User: The target is the non-homologous end joining protein Ku from Clostridium frigoris.
Target sequence: MHFAQLNQISPVYYEKTYQAAPEPGGEKAFELLRAALMSEQKIAIGKTVIGTKDTLMAIIPREEGILISTMFYADEIKELQKQYTKPVVSEQELNMAKTLISSMDTPFDPAKYKDEYQEKIRELIEIKISGKEIVASEPDRDVKVIDLMEALKASVEKAKNDKESA
Starting minibinder sequence: GRRRRRRRRRRREFTAYFKARPEGDEARIEVVVEEDDDDDDGDREVLPFRFRLQGPVSPEVAEAIARNIAEALLLLAEALS

Backbone model:
């Protein structure tokens, strides 16, 4: 196991990330590890065998806890062209772009973003299943086309074919 | 005469025990570091690390996570001794 700088690892190397939280009786050791890594701005990188493969893992400190991630090896990542020739950008062009970006600066709020398509699919399925009785709540009615919809639509069609009359 | 430091440098040796249990959409993991050498004292838990992972976790991945946490804790326990 060794330690690397927190900002050295490109996000493309993280395969699957888990959120860790302390359980009762483990808070001190959890906080010690988190705070030590955070103070040093380091991540712990370890290797262990999963199945028949050595798997890289990262222990990543956060303000709110610890993230633990499996990692890809370098030969598992498709690289973009390593570099492009950077064209000259005038100071005027850059300043105009900076002004635009600054005028649109908004704190990231993940709760503001919803998969409205998935919500519409759920509502459509709920109407279909309960379509003979109540429609006390009327969900939005949009047509949705995604993998979840295919799975749920197959279930609704099966119900429609087998027992439409209830 | 020879003044001998204890040749057996008091390197505190530690063992980590871990277990992982899936619980629905979470996995509970316990890693406990204990001092192996009882020349100084008896059994002593050092750095009990109980935590929960969000999301479904295969038993193999949970064990791998537990091993990596145990390794980090063993390094910390040695540094603190």
């Amino acid at each position: 196991m060794h330690f690397a700088q927190l900002n050295q690892i490109s996000p493309v190397y993280y395969e699957k990330t888990y959120q860790a939280a302390p359980e009762p009786g483990g808070e001190k050791a959890f906080e010690l590890l988190r705070a030590a890594l955070m103070s040093e701005q380091k991540i712990a990188i370890g290797k262990t065998v999963i199945g028949t493969k050595d798997t890289l893992m990262a222990i990543i400190p956060r303000e709110e806890g610890i993230l633990i991630s499996t990692m890809f090896y370098a030969d598992e990542i498709k690289e973009l062209q390593k570099q492009y020739t950077k064209p000259v950008v005038s100071e005027q062009e850059l300043n105009m772009a900076k002004t635009l970006i600054s005028s649109m600066d908004t704190p990231f709020d993940p709760a503001k973003y919803k998969d409205e398509y998935q919500e519409k699919i759920r509502e459509l399925i709920e109407i279909k299943i309960s379509g003979k009785e109540i429609v006390a709540s009327e969900p939005d009615r949009d047509v949705k086309v995604i993998d979840l919809m295919e799975a749920l639509k197959a279930s609704v069609e099966k119900a429609k074919n087998d027992k439409e009359s209830a | 005469g020879r003044r001998r430091r204890r040749r057996r440098r008091r390197r505190r040796e530690f063992t980590a025990y871990f277990k992982a249990r899936p619980e629905g959409d979470e996995a509970r993991i316990e890693v406990v570091v204990e001092e192996d050498d009882d020349d100084d004292d008896g059994d002593r838990e050092v750095l009990p690390f109980r935590f929960r992972l969000q999301g479904p976790v295969s038993p193999e991945v949970a064990e791998a996570i537990a091993r990596n946490i145990a390794e980090a804790l063993l390094l910390l326990a040695e540094a603190l001794s």

Advisor: The structures and binding effects described here all come from prediction, not measurement.

User: What does R28Q do in the binder's second strand?

Advisor: The modelled interface is essentially unchanged. R28 only grazes the target's E23, and glutamine makes no steady contact, so there seems little to lose. The starting sequence remains the best design so far.

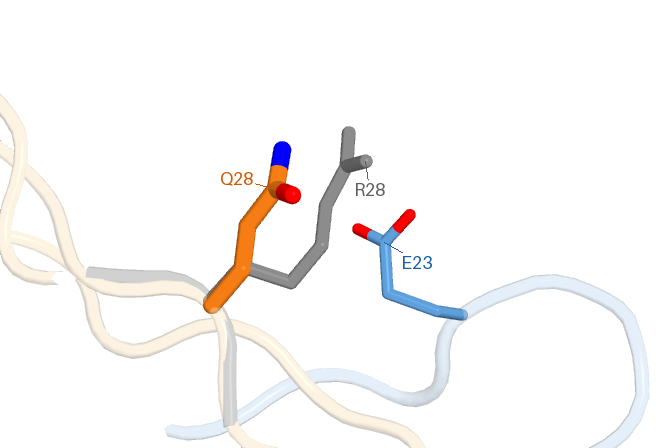
R28Q near the target's E23, with the old side chain in gray, the new one in orange and target residues in blue. Each close-up shows one of several predicted models, with close polar atoms joined by dashes; the text counts only contacts that most of the models share.

User: What about R67Y, in the binder's helix?

Advisor: It is computed to be neutral. Tyrosine rests against the target's T48, which arginine merely brushes, but the added contact brings no clear benefit, and R67 stays.

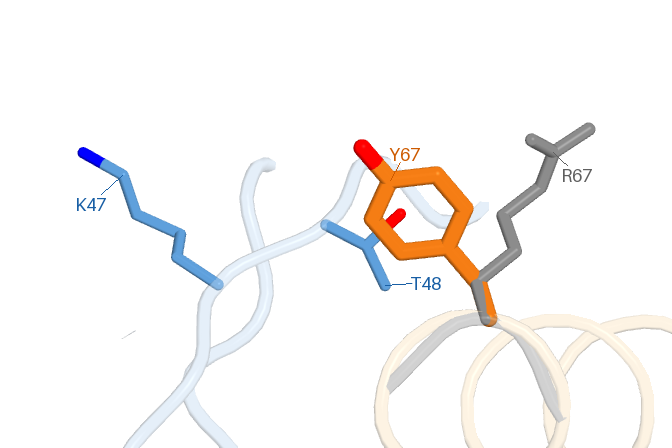
R67Y beside the target's K47 and T48.

User: And L53Y, in the binder's third strand?

Advisor: This mutation is predicted to destabilize the complex greatly. Leucine packs against the target's Y18 and A20, while tyrosine keeps only Y18, and the binder's Q54 stops packing against the target's Q19. The site probably suits a compact hydrophobic side chain better than a large ring, so L53 is retained.

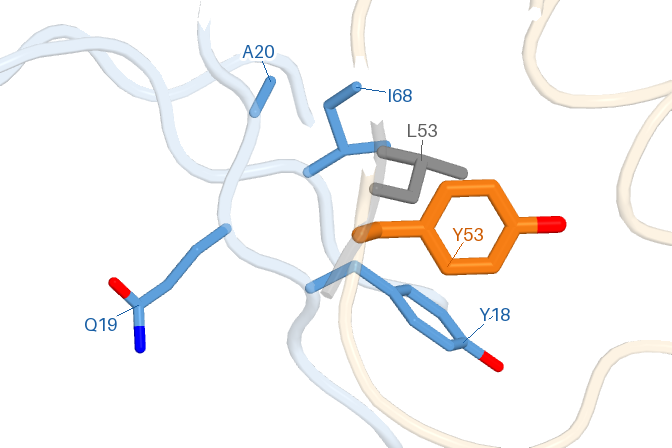
L53Y with the target's Y18, Q19, A20 and I68.

User: How does I69L fare in the helix?

Advisor: The modelled interface deteriorates, and the variant is dropped. Both side chains touch the target's I59 and I68, so the contacts do not explain it. Isoleucine's branching may simply fit this hydrophobic patch better.

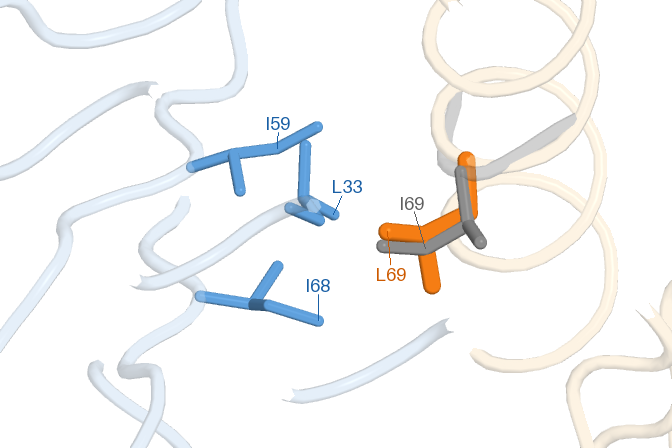
I69L among the target's L33, I59 and I68.

User: What if the helix residue E71 is shortened, as in E71D?

Advisor: No appreciable change is predicted. Glutamate lies against the target's M1 and hydrogen bonds to its backbone. Aspartate keeps the packing without the bond, which suggests that the bond contributes little. E71 stays.

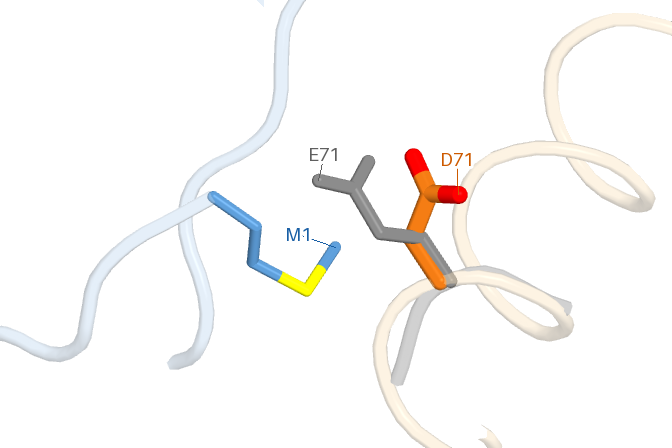
E71D next to the target's M1.

User: What happens with A64L, also in the helix?

Advisor: It is computed to be unfavorable and is not kept. Alanine sits against the target's T48, I50 and M57. Leucine adds the target's T55, and the binder's N68 gains a contact with the target's M1 and a hydrogen bond to its T48. The extra contacts do not account for the loss, though a larger side chain may crowd this closely packed spot.

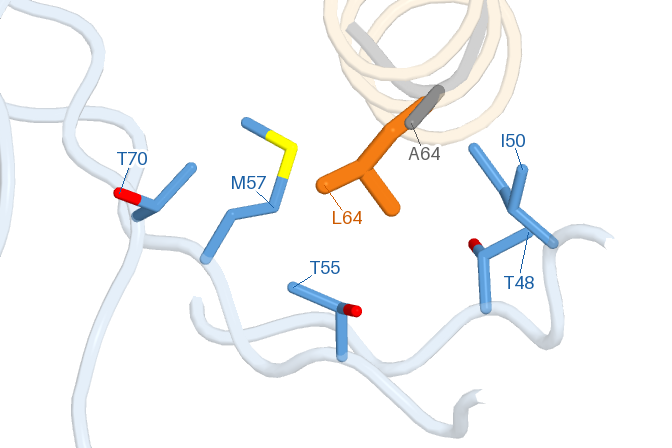
A64L with the target's T48, I50, T55 and M57.

User: And N68V, one helical turn along?

Advisor: The modelled interface improves. Asparagine packs against the target's G46 and M57, whereas valine meets T48, M57 and I59. The binder's A64 gains a backbone hydrogen bond to the target's T48 but loses M57, and the binder's Q54 loses its packing with the target's Q19. A nonpolar side chain likely suits this largely hydrophobic surface better than an amide. This variant becomes the best design so far.

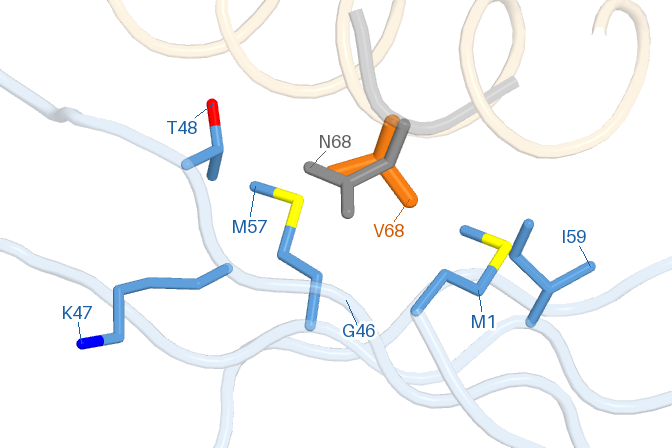
N68V near the target's G46, T48, M57 and I59.

User: What does R5S do, in the loop at the binder's N-terminus?

Advisor: Its computed effect is negligible, so it is not adopted. Neither arginine nor serine makes a steady contact with the target there.

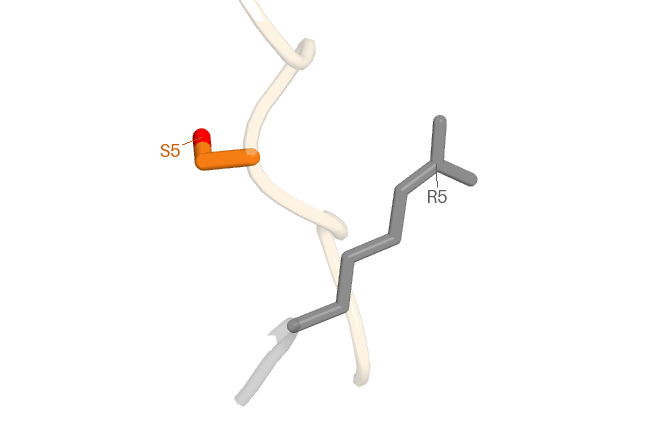
R5S, with the old binder laid onto the new pose and no target residue close enough to draw.

User: How about R52W, in the third strand?

Advisor: It is predicted to destabilize the complex. Tryptophan preserves the backbone pairing with the target's A21 and the packing against A21 and E23. However, it loses arginine's salt bridge to E23 and hydrogen bond to the P22 backbone, and the binder's R50 loses its bond to the target's G25 backbone. Those polar interactions probably matter, and R52 stays.

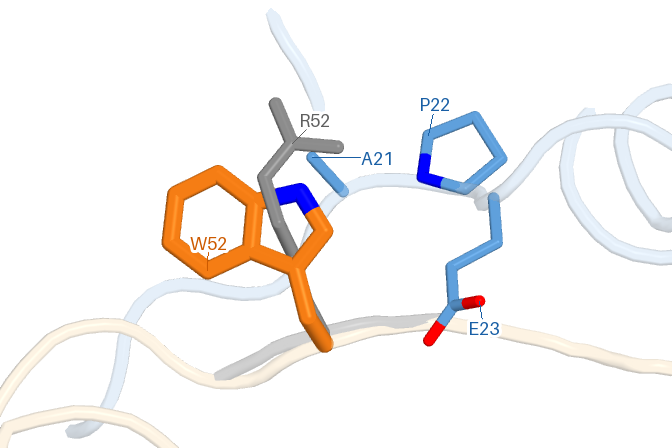
R52W alongside the target's A21, P22 and E23.

User: Back in the second strand, what about R28P?

Advisor: The modelled interface holds about steady. In the best design so far, R28 forms a salt bridge with the target's E23, while proline only packs against it. The binder's R50 and Q54 gain packing with the target's E23 and Q19 respectively, and R50 loses its bond to G25. R28 stays, although its charge appears dispensable.

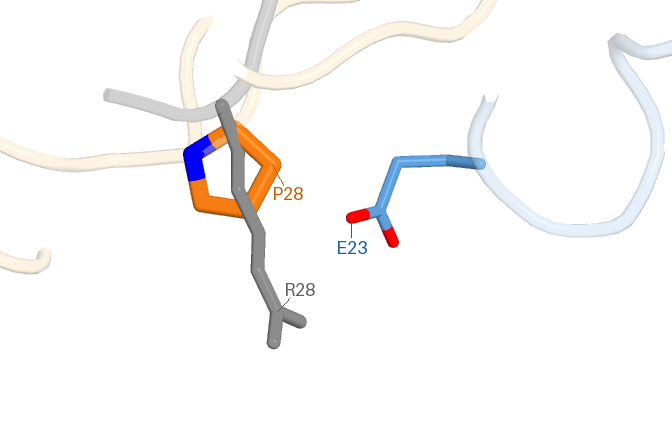
R28P beside the target's E23.

User: What does an aromatic ring do in the helix, with I69Y?

Advisor: The variant is computed to be unfavorable and is set aside. Tyrosine contacts the target's L33 in place of I59 and I68. The binder's L75 also loses the target's F3, and the binder's R50 loses its bond to G25. Together with I69L, this suggests a site that is particular about isoleucine's shape.

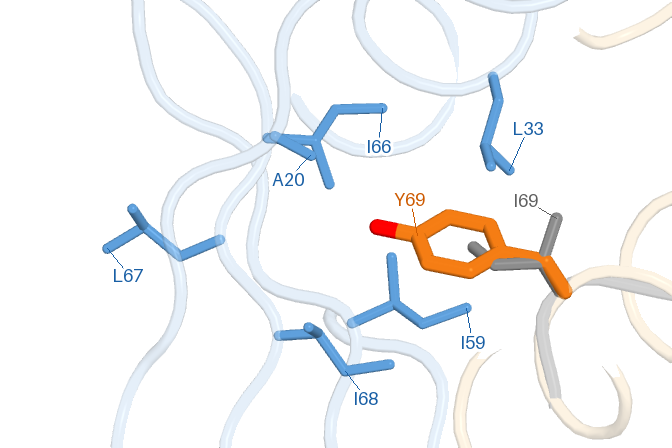
I69Y with the target's L33, I59 and I68.

User: And L53K, in the third strand?

Advisor: The modelled interface deteriorates sharply, so leucine stays. Lysine trades leucine's contact with the target's A20 for Y18. The binder's F49 loses the target's L33 and the binder's R50 loses its bond to G25, while the binder's R28 gains packing against E23. Both lysine and tyrosine give up A20, so a snug nonpolar fit there is probably important.

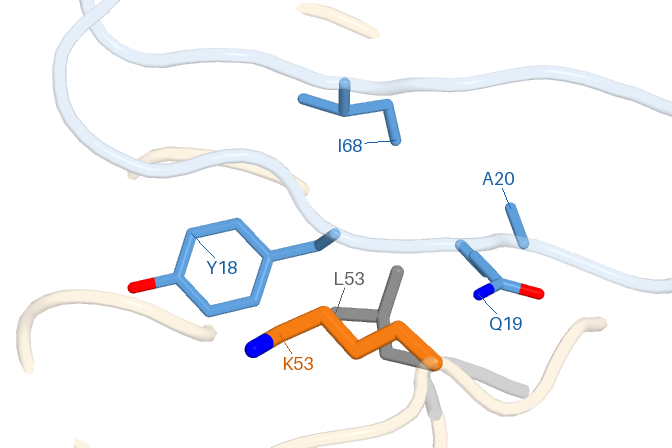
L53K with the target's Y18, Q19, A20 and I68.

User: What about P48R, earlier in that strand?

Advisor: It is predicted to stabilize the complex and is carried forward. Proline and arginine alike only skim the target's G25, G26 and A29, so the benefit may be indirect. The binder's R50 shifts its hydrogen bond from the target's G25 backbone to that of P24 and gains packing against G26, while the binder's L47 loses the target's A29. Removing proline's constraint may let the strand settle better against this loop.

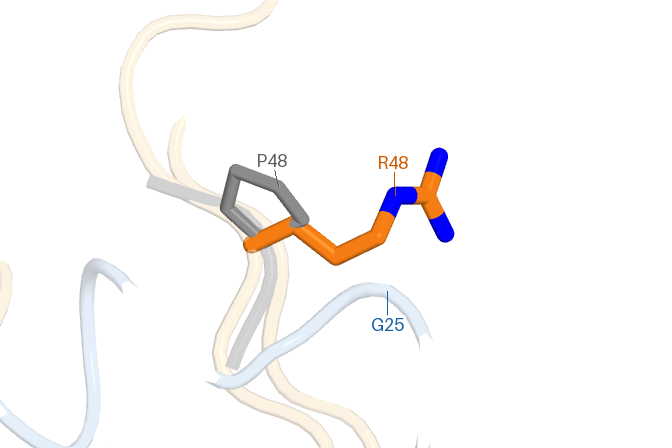
P48R near the target's G25.

User: How does R50Q fare in the same strand?

Advisor: It is computed to be unfavorable, and R50 is retained. Glutamine keeps the backbone pairing with the target's E23 and packs against that residue. It lacks arginine's hydrogen bond to the P24 backbone and its contacts with G25 and G26, perhaps because it is too short.

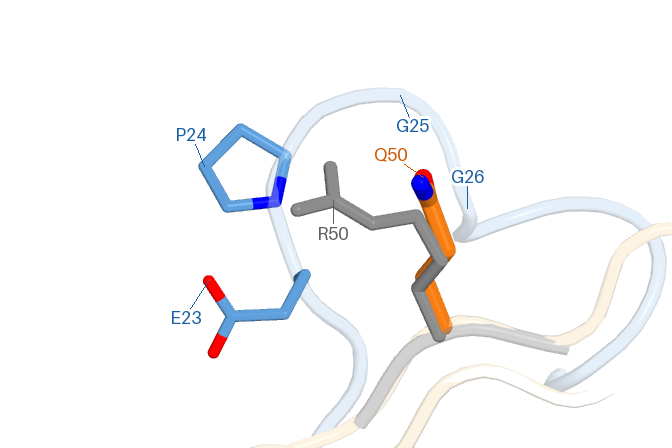
R50Q along the target's E23, P24, G25 and G26.

User: And a smaller side chain there, R50S?

Advisor: The modelled interface deteriorates here too, so arginine stays. Serine retains only the backbone pairing with the target's E23. Both replacements suggest that this glycine-rich target loop favors a long side chain that can lie along it and donate a hydrogen bond.

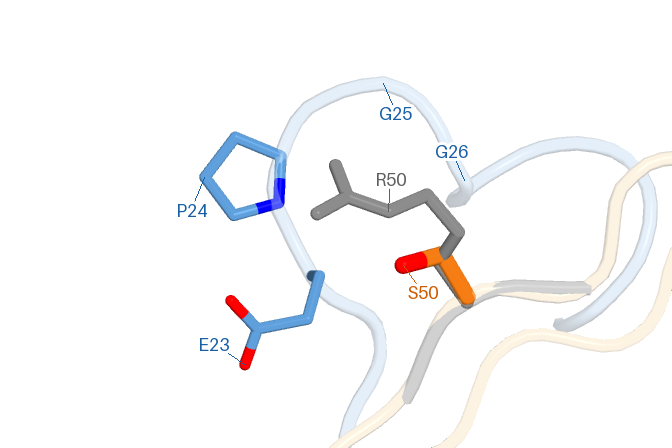
R50S along the target's E23, P24, G25 and G26.

User: What does F49M do next door?

Advisor: This mutation is computed to be favorable, giving a new best design so far. Like phenylalanine, methionine packs against A29, F30 and L33 on a target helix. Elsewhere, the binder's L47 regains the target's A29, and the binder's R50 and L76 gain the target's E23 and L32 respectively. A slimmer, flexible side chain may let these neighbors come closer.

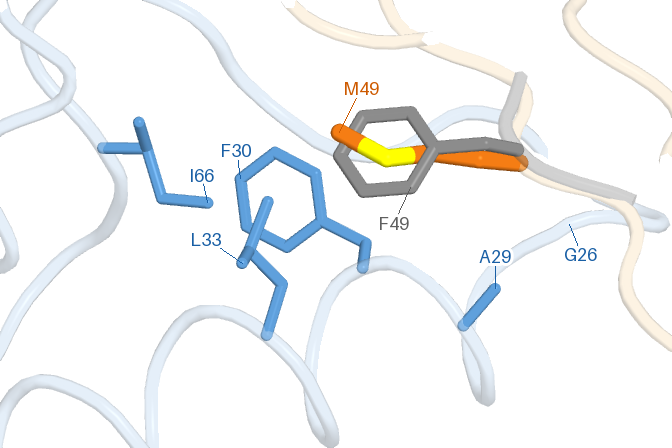
F49M against the target's A29, F30 and L33.

User: What about I65Y, in the binder's helix?

Advisor: It is predicted to destabilize the complex severely and is discarded. Tyrosine keeps isoleucine's contacts with the target's Y18, M57 and I68 and adds T70, and the binder's F51 gains the target's I68. However, the binder's M49 loses the target's A29, and the binder's V61 loses the target's Y18. The bulky ring probably disturbs the packing around it.

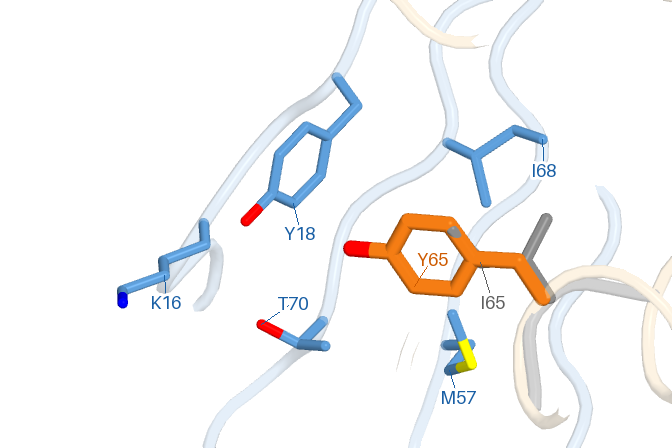
I65Y among the target's Y18, M57, I68 and T70.

User: And E60D, toward the start of the helix?

Advisor: The computed outcome is about the same, and E60 stays. Glutamate has only glancing contacts with the target's I50 and G51. Aspartate keeps the charge and also brushes the target's V49, but remains peripheral.

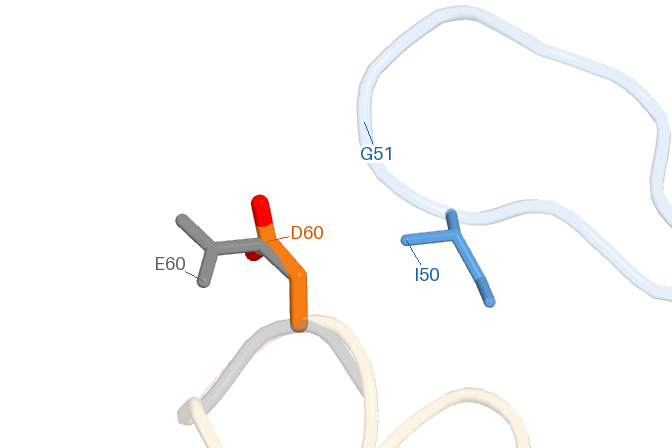
E60D near the target's I50 and G51.

User: Which design is best overall, and what does this target want from a binder?

Advisor: The best design carries P48R, F49M and N68V. Its interface is predicted with confidence and is computed to be far more favorable than the starting one.
Final sequence: GRRRRRRRRRRREFTAYFKARPEGDEARIEVVVEEDDDDDDGDREVLRMRFRLQGPVSPEVAEAIARVIAEALLLLAEALS

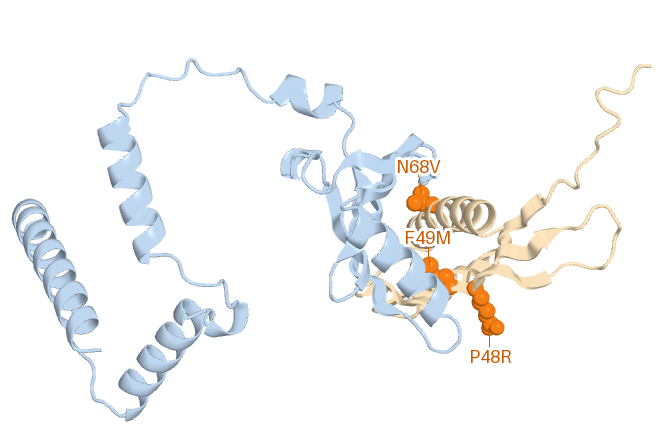
The final complex, with the target in pale blue, the binder in pale orange and the side chains that differ from the start as orange spheres.

The predictions favor a binder strand whose residues 50, 52 and 54 pair, backbone to backbone, with the target's E23, A21 and Q19. Arginine is preferred at binder positions 50 and 52, one following the target's P24 to G26 loop and the other forming a salt bridge with E23. Between and before these, the binder's M49, F51 and L53 cover a nonpolar surface that includes the target's A20, A29, F30 and L33. At binder position 48, arginine is favored over proline.

On the binder's helix, the predictions favor a small A64 and the branched aliphatic I65, V68 and I69, which together meet the target's Y18, T48, I50, M57, I59 and I68. The changes tried at binder positions 5, 28, 60, 67 and 71 matter little. The models argue against tyrosine at binder positions 53, 65 and 69, lysine at 53, leucine at 64 or 69, and giving up arginine at 50 or 52.